Biochemist: The target is thiol reductase thioredoxin from Microbacteriaceae, with this sequence: MQLDLWTSAFCAPCAAARRAVADAARIVPGLDVVERDVASYPDDAEDLGIRSTPTIIVRRADGAEVFRSPGVPSRDQLLLAVAKAVD

The starting design is a minibinder of 93 residues: SRRLKMRLLIPFLKTFQRHVYKEIAKRHGKKEADKVFTLEELEKIVKIKDEEEQFRKLLEIAKRVKNYPGLPPDMKKLAIEGYDETVKLLESN

Here is the predicted structure of the unmutated complex.
Amino acid sequence: MQLDLWTSAFCAPCAAARRAVADAARIVPGLDVVERDVASYPDDAEDLGIRSTPTIIVRRADGAEVFRSPGVPSRDQLLLAVAKAVD
Amino acid sequence: SRRLKMRLLIPFLKTFQRHVYKEIAKRHGKKEADKVFTLEELEKIVKIKDEEEQFRKLLEIAKRVKNYPGLPPDMKKLAIEGYDETVKLLESN
Repeated sequence: MQLDLWTSAFCAPCAAARRAVADAARIVPGLDVVERDVASYPDDAEDLGIRSTPTIIVRRADGAEVFRSPGVPSRDQLLLAVAKAVD
Repeated sequence: SRRLKMRLLIPFLKTFQRHVYKEIAKRHGKKEADKVFTLEELEKIVKIKDEEEQFRKLLEIAKRVKNYPGLPPDMKKLAIEGYDETVKLLESN
């Protein structure tokens, strides 16, 4: 299961998003976290419809999206999303 | 796997149920919160070593929580979604 964290260079709430994701990763050892900067991957961001940062996307191992949260999700939201991503 | 999903749902349930208790107690007082479940009940469940037994007892609380009408909308949504995931796990083969 994979979590993509979409960020940008001047994104005040992105620090909180990184912290929330780091906390989830400590609880869930099989969670693969990838941070992507929108400026570095603009075509991918456009294709996925990334319209604001931070944006967090959780996928199952087969690639299916099970959760998307524009902004900083709560720990409760992240833990449930990751549980939903277990194949 | 069922065991992995259960292991991920347990910490969600523990944390979320504490947040629910605190919110009901804040809005309506400890007597009202205790009618749904007590923190003593939750702390006893947290100490259960058998994960399957612990999960089943957390699910009993989750059912009471999702049925409580006084939750804020975002908290009610998580209560319903969390309960549905636990039921799906018990029904999966």

Structural biologist: Every structure and binding outcome here is computed from models of the complex, not measured.

Biochemist: The first round mutates the binder with T15->S. What happens?

Structural biologist: It is predicted to bind more tightly and becomes the reference, the design to beat. In binder helix 1, threonine only grazes the target's R75 and D76, whereas serine forms a hydrogen bond to D76. Serine keeps the hydroxyl but sheds a methyl group, and may sit more comfortably here without that branch.

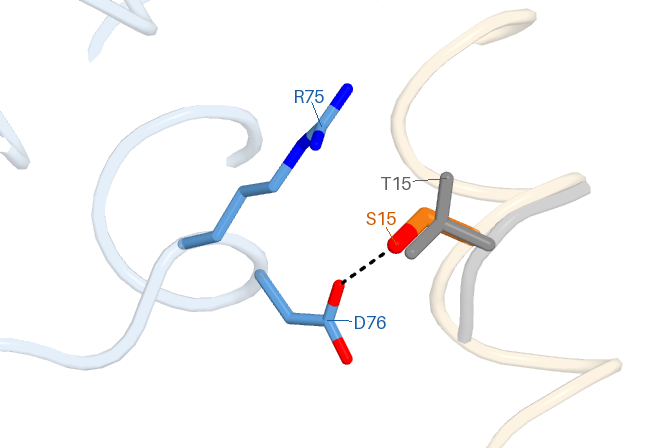
T15->S near target R75 and D76, with the old side chain gray, the new one orange and target residues blue. These views use one predicted model apiece and draw its polar contacts as dashes; the text counts only contacts that most of the models share.

Biochemist: What about L8->F, in the same helix?

Structural biologist: That is expected to be a far weaker binder, so leucine stays. L8 lies in a hydrophobic patch formed by target M1, V28, V82, A83 and V86. With phenylalanine, the binder adopts a different pose, and the ring meets target V38, P42, A45 and E46. My inference is that it is too bulky for the original site.

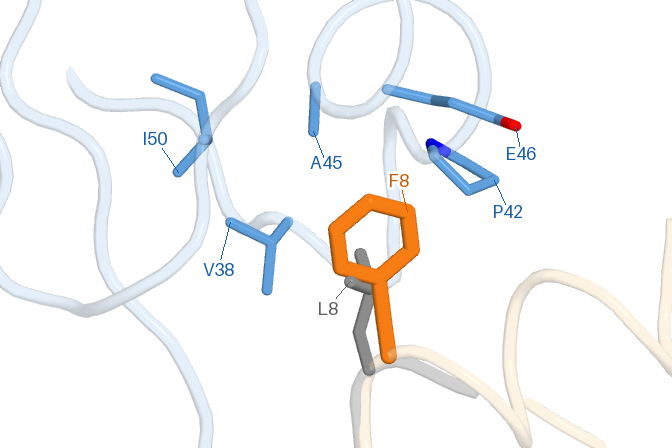
L8->F, with the old binder laid onto the new pose, beside target V38, P42, A45, E46 and I50.

Biochemist: How does S15->G compare with the reference?

Structural biologist: Predicted binding is about the same, and serine is kept. Glycine gives up the hydrogen bond to target D76. Binder L8 also loses contact with target M1 and V86, as does binder P11 with target I27. Since glycine still matches serine, the earlier gain may owe more to removing threonine's branch than to making the hydrogen bond.

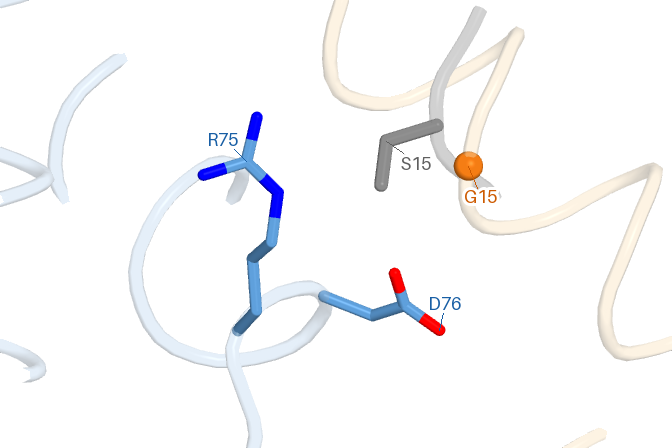
S15->G beside target R75 and D76.

Biochemist: And if the mutation is L8->V?

Structural biologist: The design is predicted to bind better, and V8 joins S15 in the reference. The shorter valine still nestles against target V28, V82 and A83, though it no longer reaches M1 or V86. Elsewhere, binder E81 gains a salt bridge with target K84. A compact side chain may let the binder settle more snugly, which would also fit the result with phenylalanine.

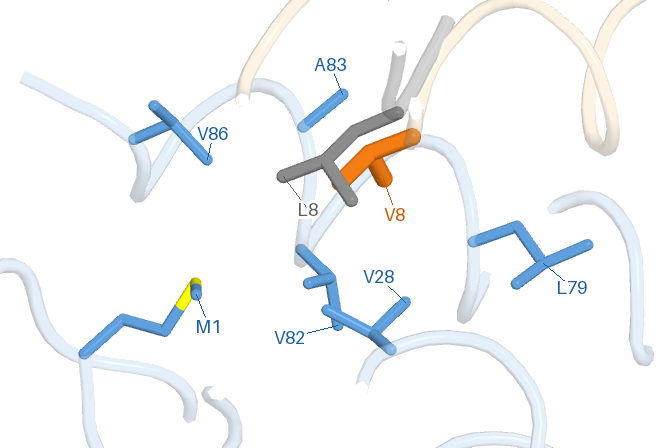
L8->V among target M1, V28, L79, V82, A83 and V86.

Biochemist: Farther along helix 1, what does H19->T do?

Structural biologist: It leaves predicted binding essentially unchanged, so the reference retains histidine. Both side chains make a hydrogen bond to target D76. Threonine's hydroxyl can apparently stand in for the histidine ring as a partner for that carboxylate.

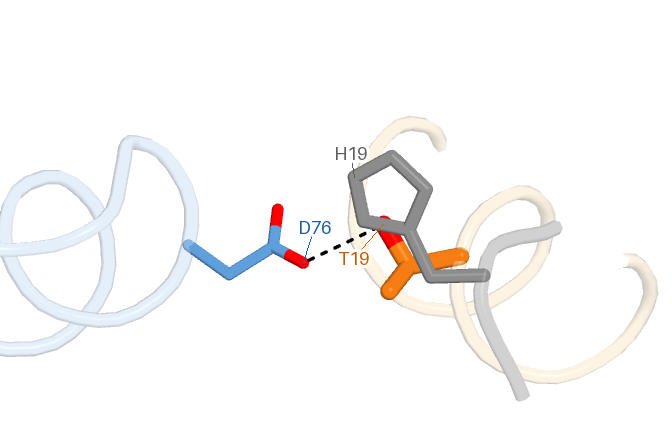
H19->T beside target D76.

Biochemist: What comes of F12->R?

Structural biologist: This one is predicted to bind far more weakly and is dropped. F12, in binder helix 1, rests against target D76, L79 and L80. With arginine the pose changes, and the new side chain lies against target S8. An acidic neighbor might seem to invite a positive charge, but arginine is probably a poor replacement for a ring covering leucines.

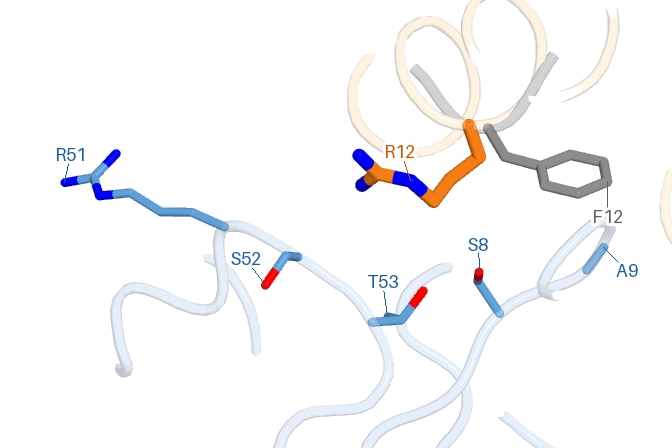
F12->R, with the old binder laid onto the new pose, near target S8, A9, R51, S52 and T53.

Biochemist: How does the round with K5->Y turn out?

Structural biologist: The mutant is expected to be a weaker binder, so lysine remains. Near the start of helix 1, K5 touches target V86. Tyrosine keeps that contact and adds target A83, while binder L78 picks up target D76 and L80. These contacts don't explain the decline, and they show that touching more of the target need not help.

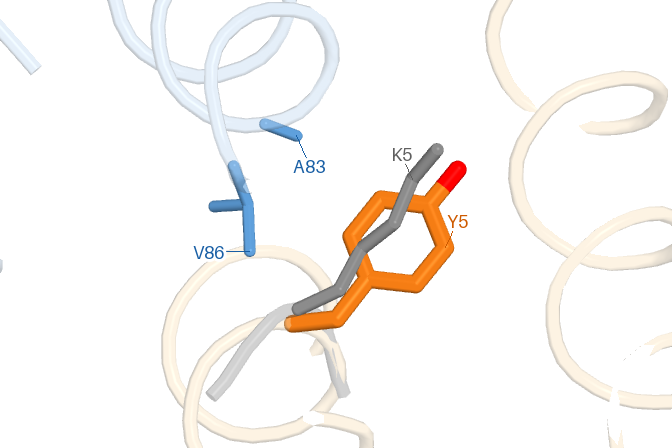
K5->Y next to target A83 and V86.

Biochemist: Back at binder position 12, what about F12->W?

Structural biologist: It is predicted to bind worse and is not carried forward. Tryptophan meets target D76, L79 and L80 just as phenylalanine does, and adds a hydrogen bond to the backbone of D76. No lost contact accounts for the result, though the larger ring may fit this surface less well.

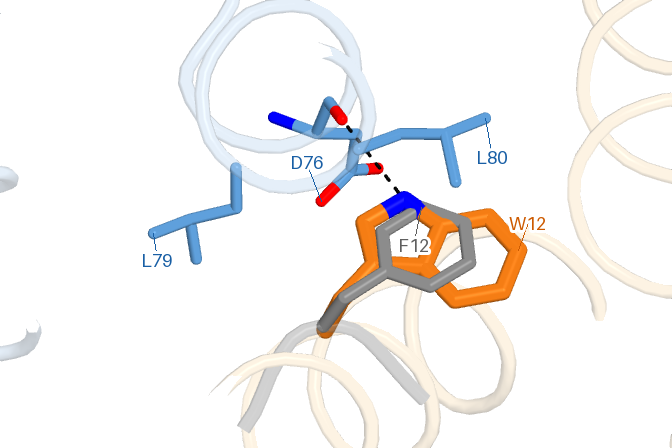
F12->W with target D76, L79 and L80.

Biochemist: And F12->L?

Structural biologist: A much weaker binder is expected, so F12 stays. Leucine preserves the contacts with target L79 and L80 but loses the one with D76. Taken with arginine and tryptophan, this suggests that the site needs more than a hydrophobic group, favoring a flat ring of phenylalanine's size.

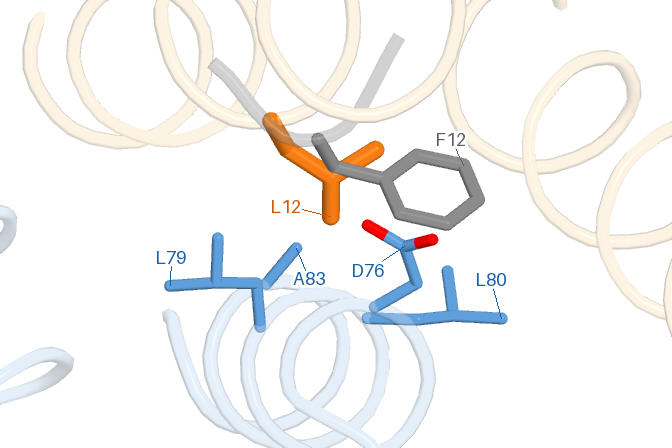
F12->L with target D76, L79, L80 and A83.

Biochemist: What is the prediction for H19->N?

Structural biologist: It is expected to bind about as well as the reference, which stays as it is. Asparagine's amide takes over the hydrogen bond to target D76, and a backbone hydrogen bond appears between binder S1 and target D87 without evident benefit. Histidine, threonine and asparagine all supply a donor, which may be why they are interchangeable here.

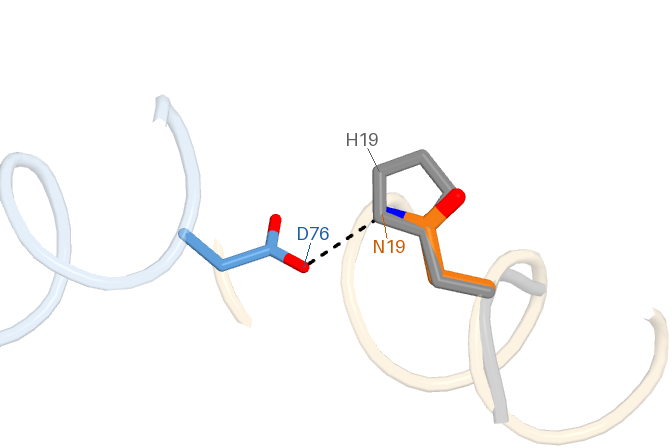
H19->N beside target D76.

Biochemist: Near the binder's N terminus, how does L4->I fare?

Structural biologist: There is no real change in predicted binding, and leucine is retained. Either residue leans on target V86 from the start of helix 1. They have the same size and similar hydrophobicity, and the placement of the branch seems unimportant at this spot.

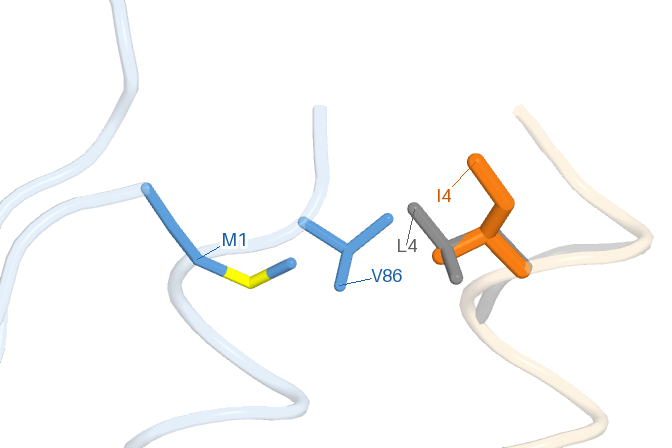
L4->I near target M1 and V86.

Biochemist: What about L4->W at that same position?

Structural biologist: That design is predicted to bind more weakly and is set aside. Tryptophan extends beyond target V86 to M1 and P29, while binder E85 loses touch with target L80. The large ring may shift how the binder sits, in a way that leucine and isoleucine do not.

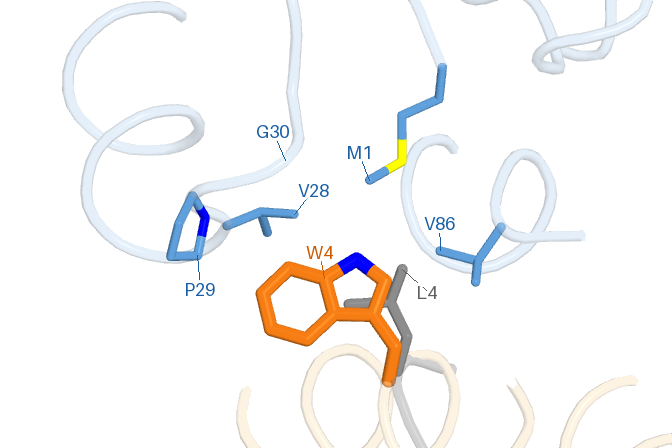
L4->W among target M1, V28, P29, G30 and V86.

Biochemist: The mutation K31->E reverses a charge. What follows?

Structural biologist: Predicted binding stays about level, so the reference keeps lysine. This position is in binder helix 2, where neither residue makes a lasting contact with the target. That probably explains why the sign of the charge matters so little.

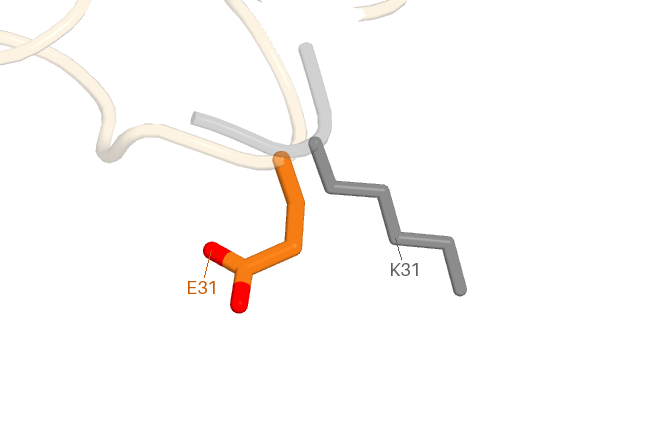
K31->E, with no target residue close enough to be drawn.

Biochemist: What does P11->L do?

Structural biologist: It is expected to give a stronger binder, and L11 enters the reference alongside V8 and S15. Proline sits against target I27, whereas leucine only brushes I27 and L79. Binder L4, meanwhile, gains a contact with target P29. Leucine's own contacts hardly explain the gain. Proline lacks the backbone NH used in helical hydrogen bonding, so replacing it may give helix 1 a more favorable shape.

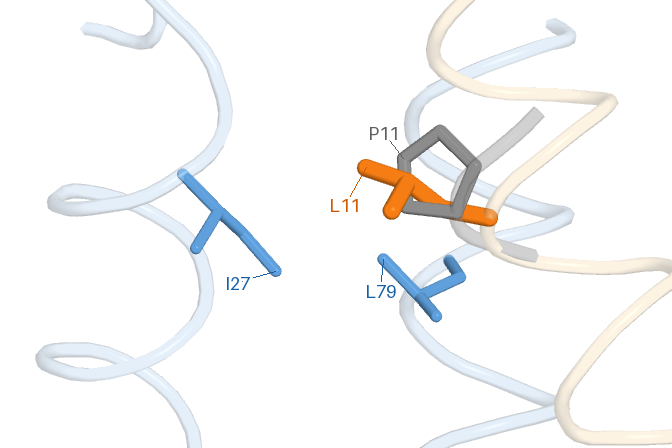
P11->L near target I27 and L79.

Biochemist: Over in binder helix 5, how does E81->V compare?

Structural biologist: It is predicted to bind about equally well and is not adopted. In the current reference, E81 only skims target L80 and K84, so the salt bridge seen earlier seems dispensable. Valine makes a hydrophobic contact with L80, while binder E85 loses its own contact with that leucine. The two changes may offset each other.

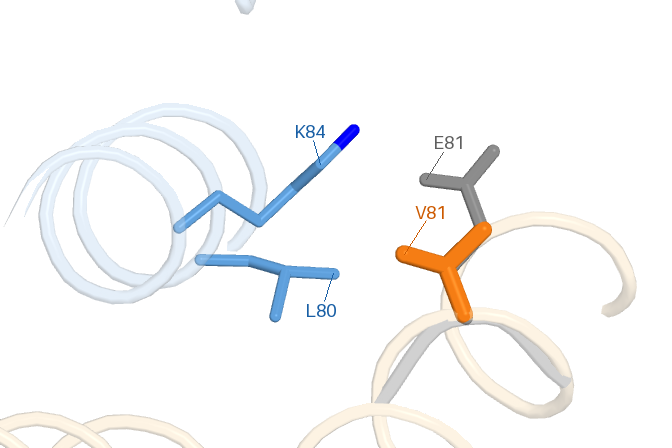
E81->V beside target L80 and K84.

Biochemist: And next door, G82->T?

Structural biologist: The design is predicted to bind far worse, so glycine stays. Both residues make only glancing contact with target L80, and binder E85 again loses L80. That same loss was tolerated in the previous round, so the contacts don't account for so large a drop. Possibly helix 5 has no room here for a branched side chain.

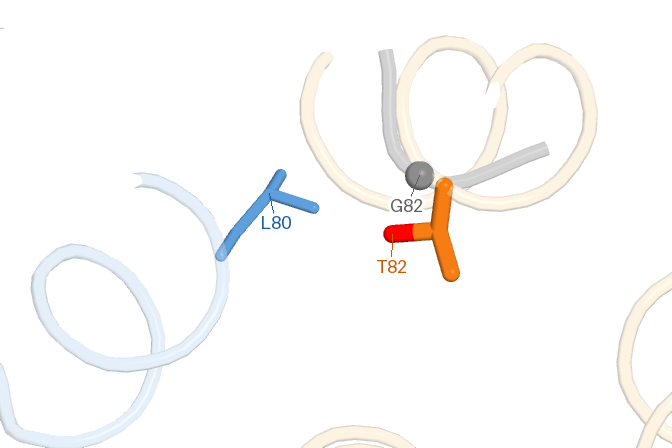
G82->T beside target L80.

Biochemist: Which design comes out best overall?

Structural biologist: The one carrying L8->V + P11->L + T15->S, which is predicted to bind far more tightly than the start and has a confidently modelled interface. Its sequence is: SRRLKMRVLILFLKSFQRHVYKEIAKRHGKKEADKVFTLEELEKIVKIKDEEEQFRKLLEIAKRVKNYPGLPPDMKKLAIEGYDETVKLLESN

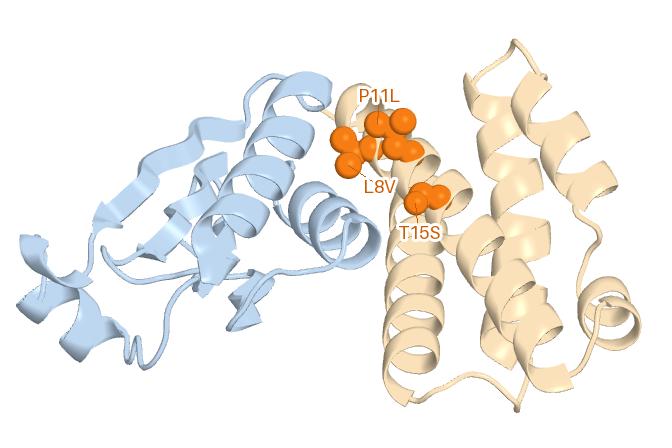
The whole final complex, with the target pale blue, the binder pale orange and the side chains that differ from the start as orange spheres.

Biochemist: So what does this target want from a binder?

Structural biologist: The predictions favor a helix laid along the target's helical stretch around D76 to A83, with hydrophobic side chains of closely matched size. On the binder, that means phenylalanine at 12 against target D76, L79 and L80, and a compact valine at 8 against target V28, V82 and A83. Leucine or isoleucine suits position 4, beside target V86, and lysine is preferred to tyrosine at 5. Leucine is favored over proline at 11.

Near target D76, the models prefer a small, unbranched residue at binder position 15 and accept several hydrogen bond donors at 19. Binder L9 and F16 touch target A83 and D76 respectively, while helix 5 sets L78 against target Q77 and E85 against target L80 and K84, though no round tests alternatives at those positions.

The predictions argue most strongly against arginine or leucine at binder position 12, phenylalanine at 8 and threonine in place of G82, and they also disfavor tryptophan at 4 or 12. They appear to reward a good fit more than added bulk or extra contacts.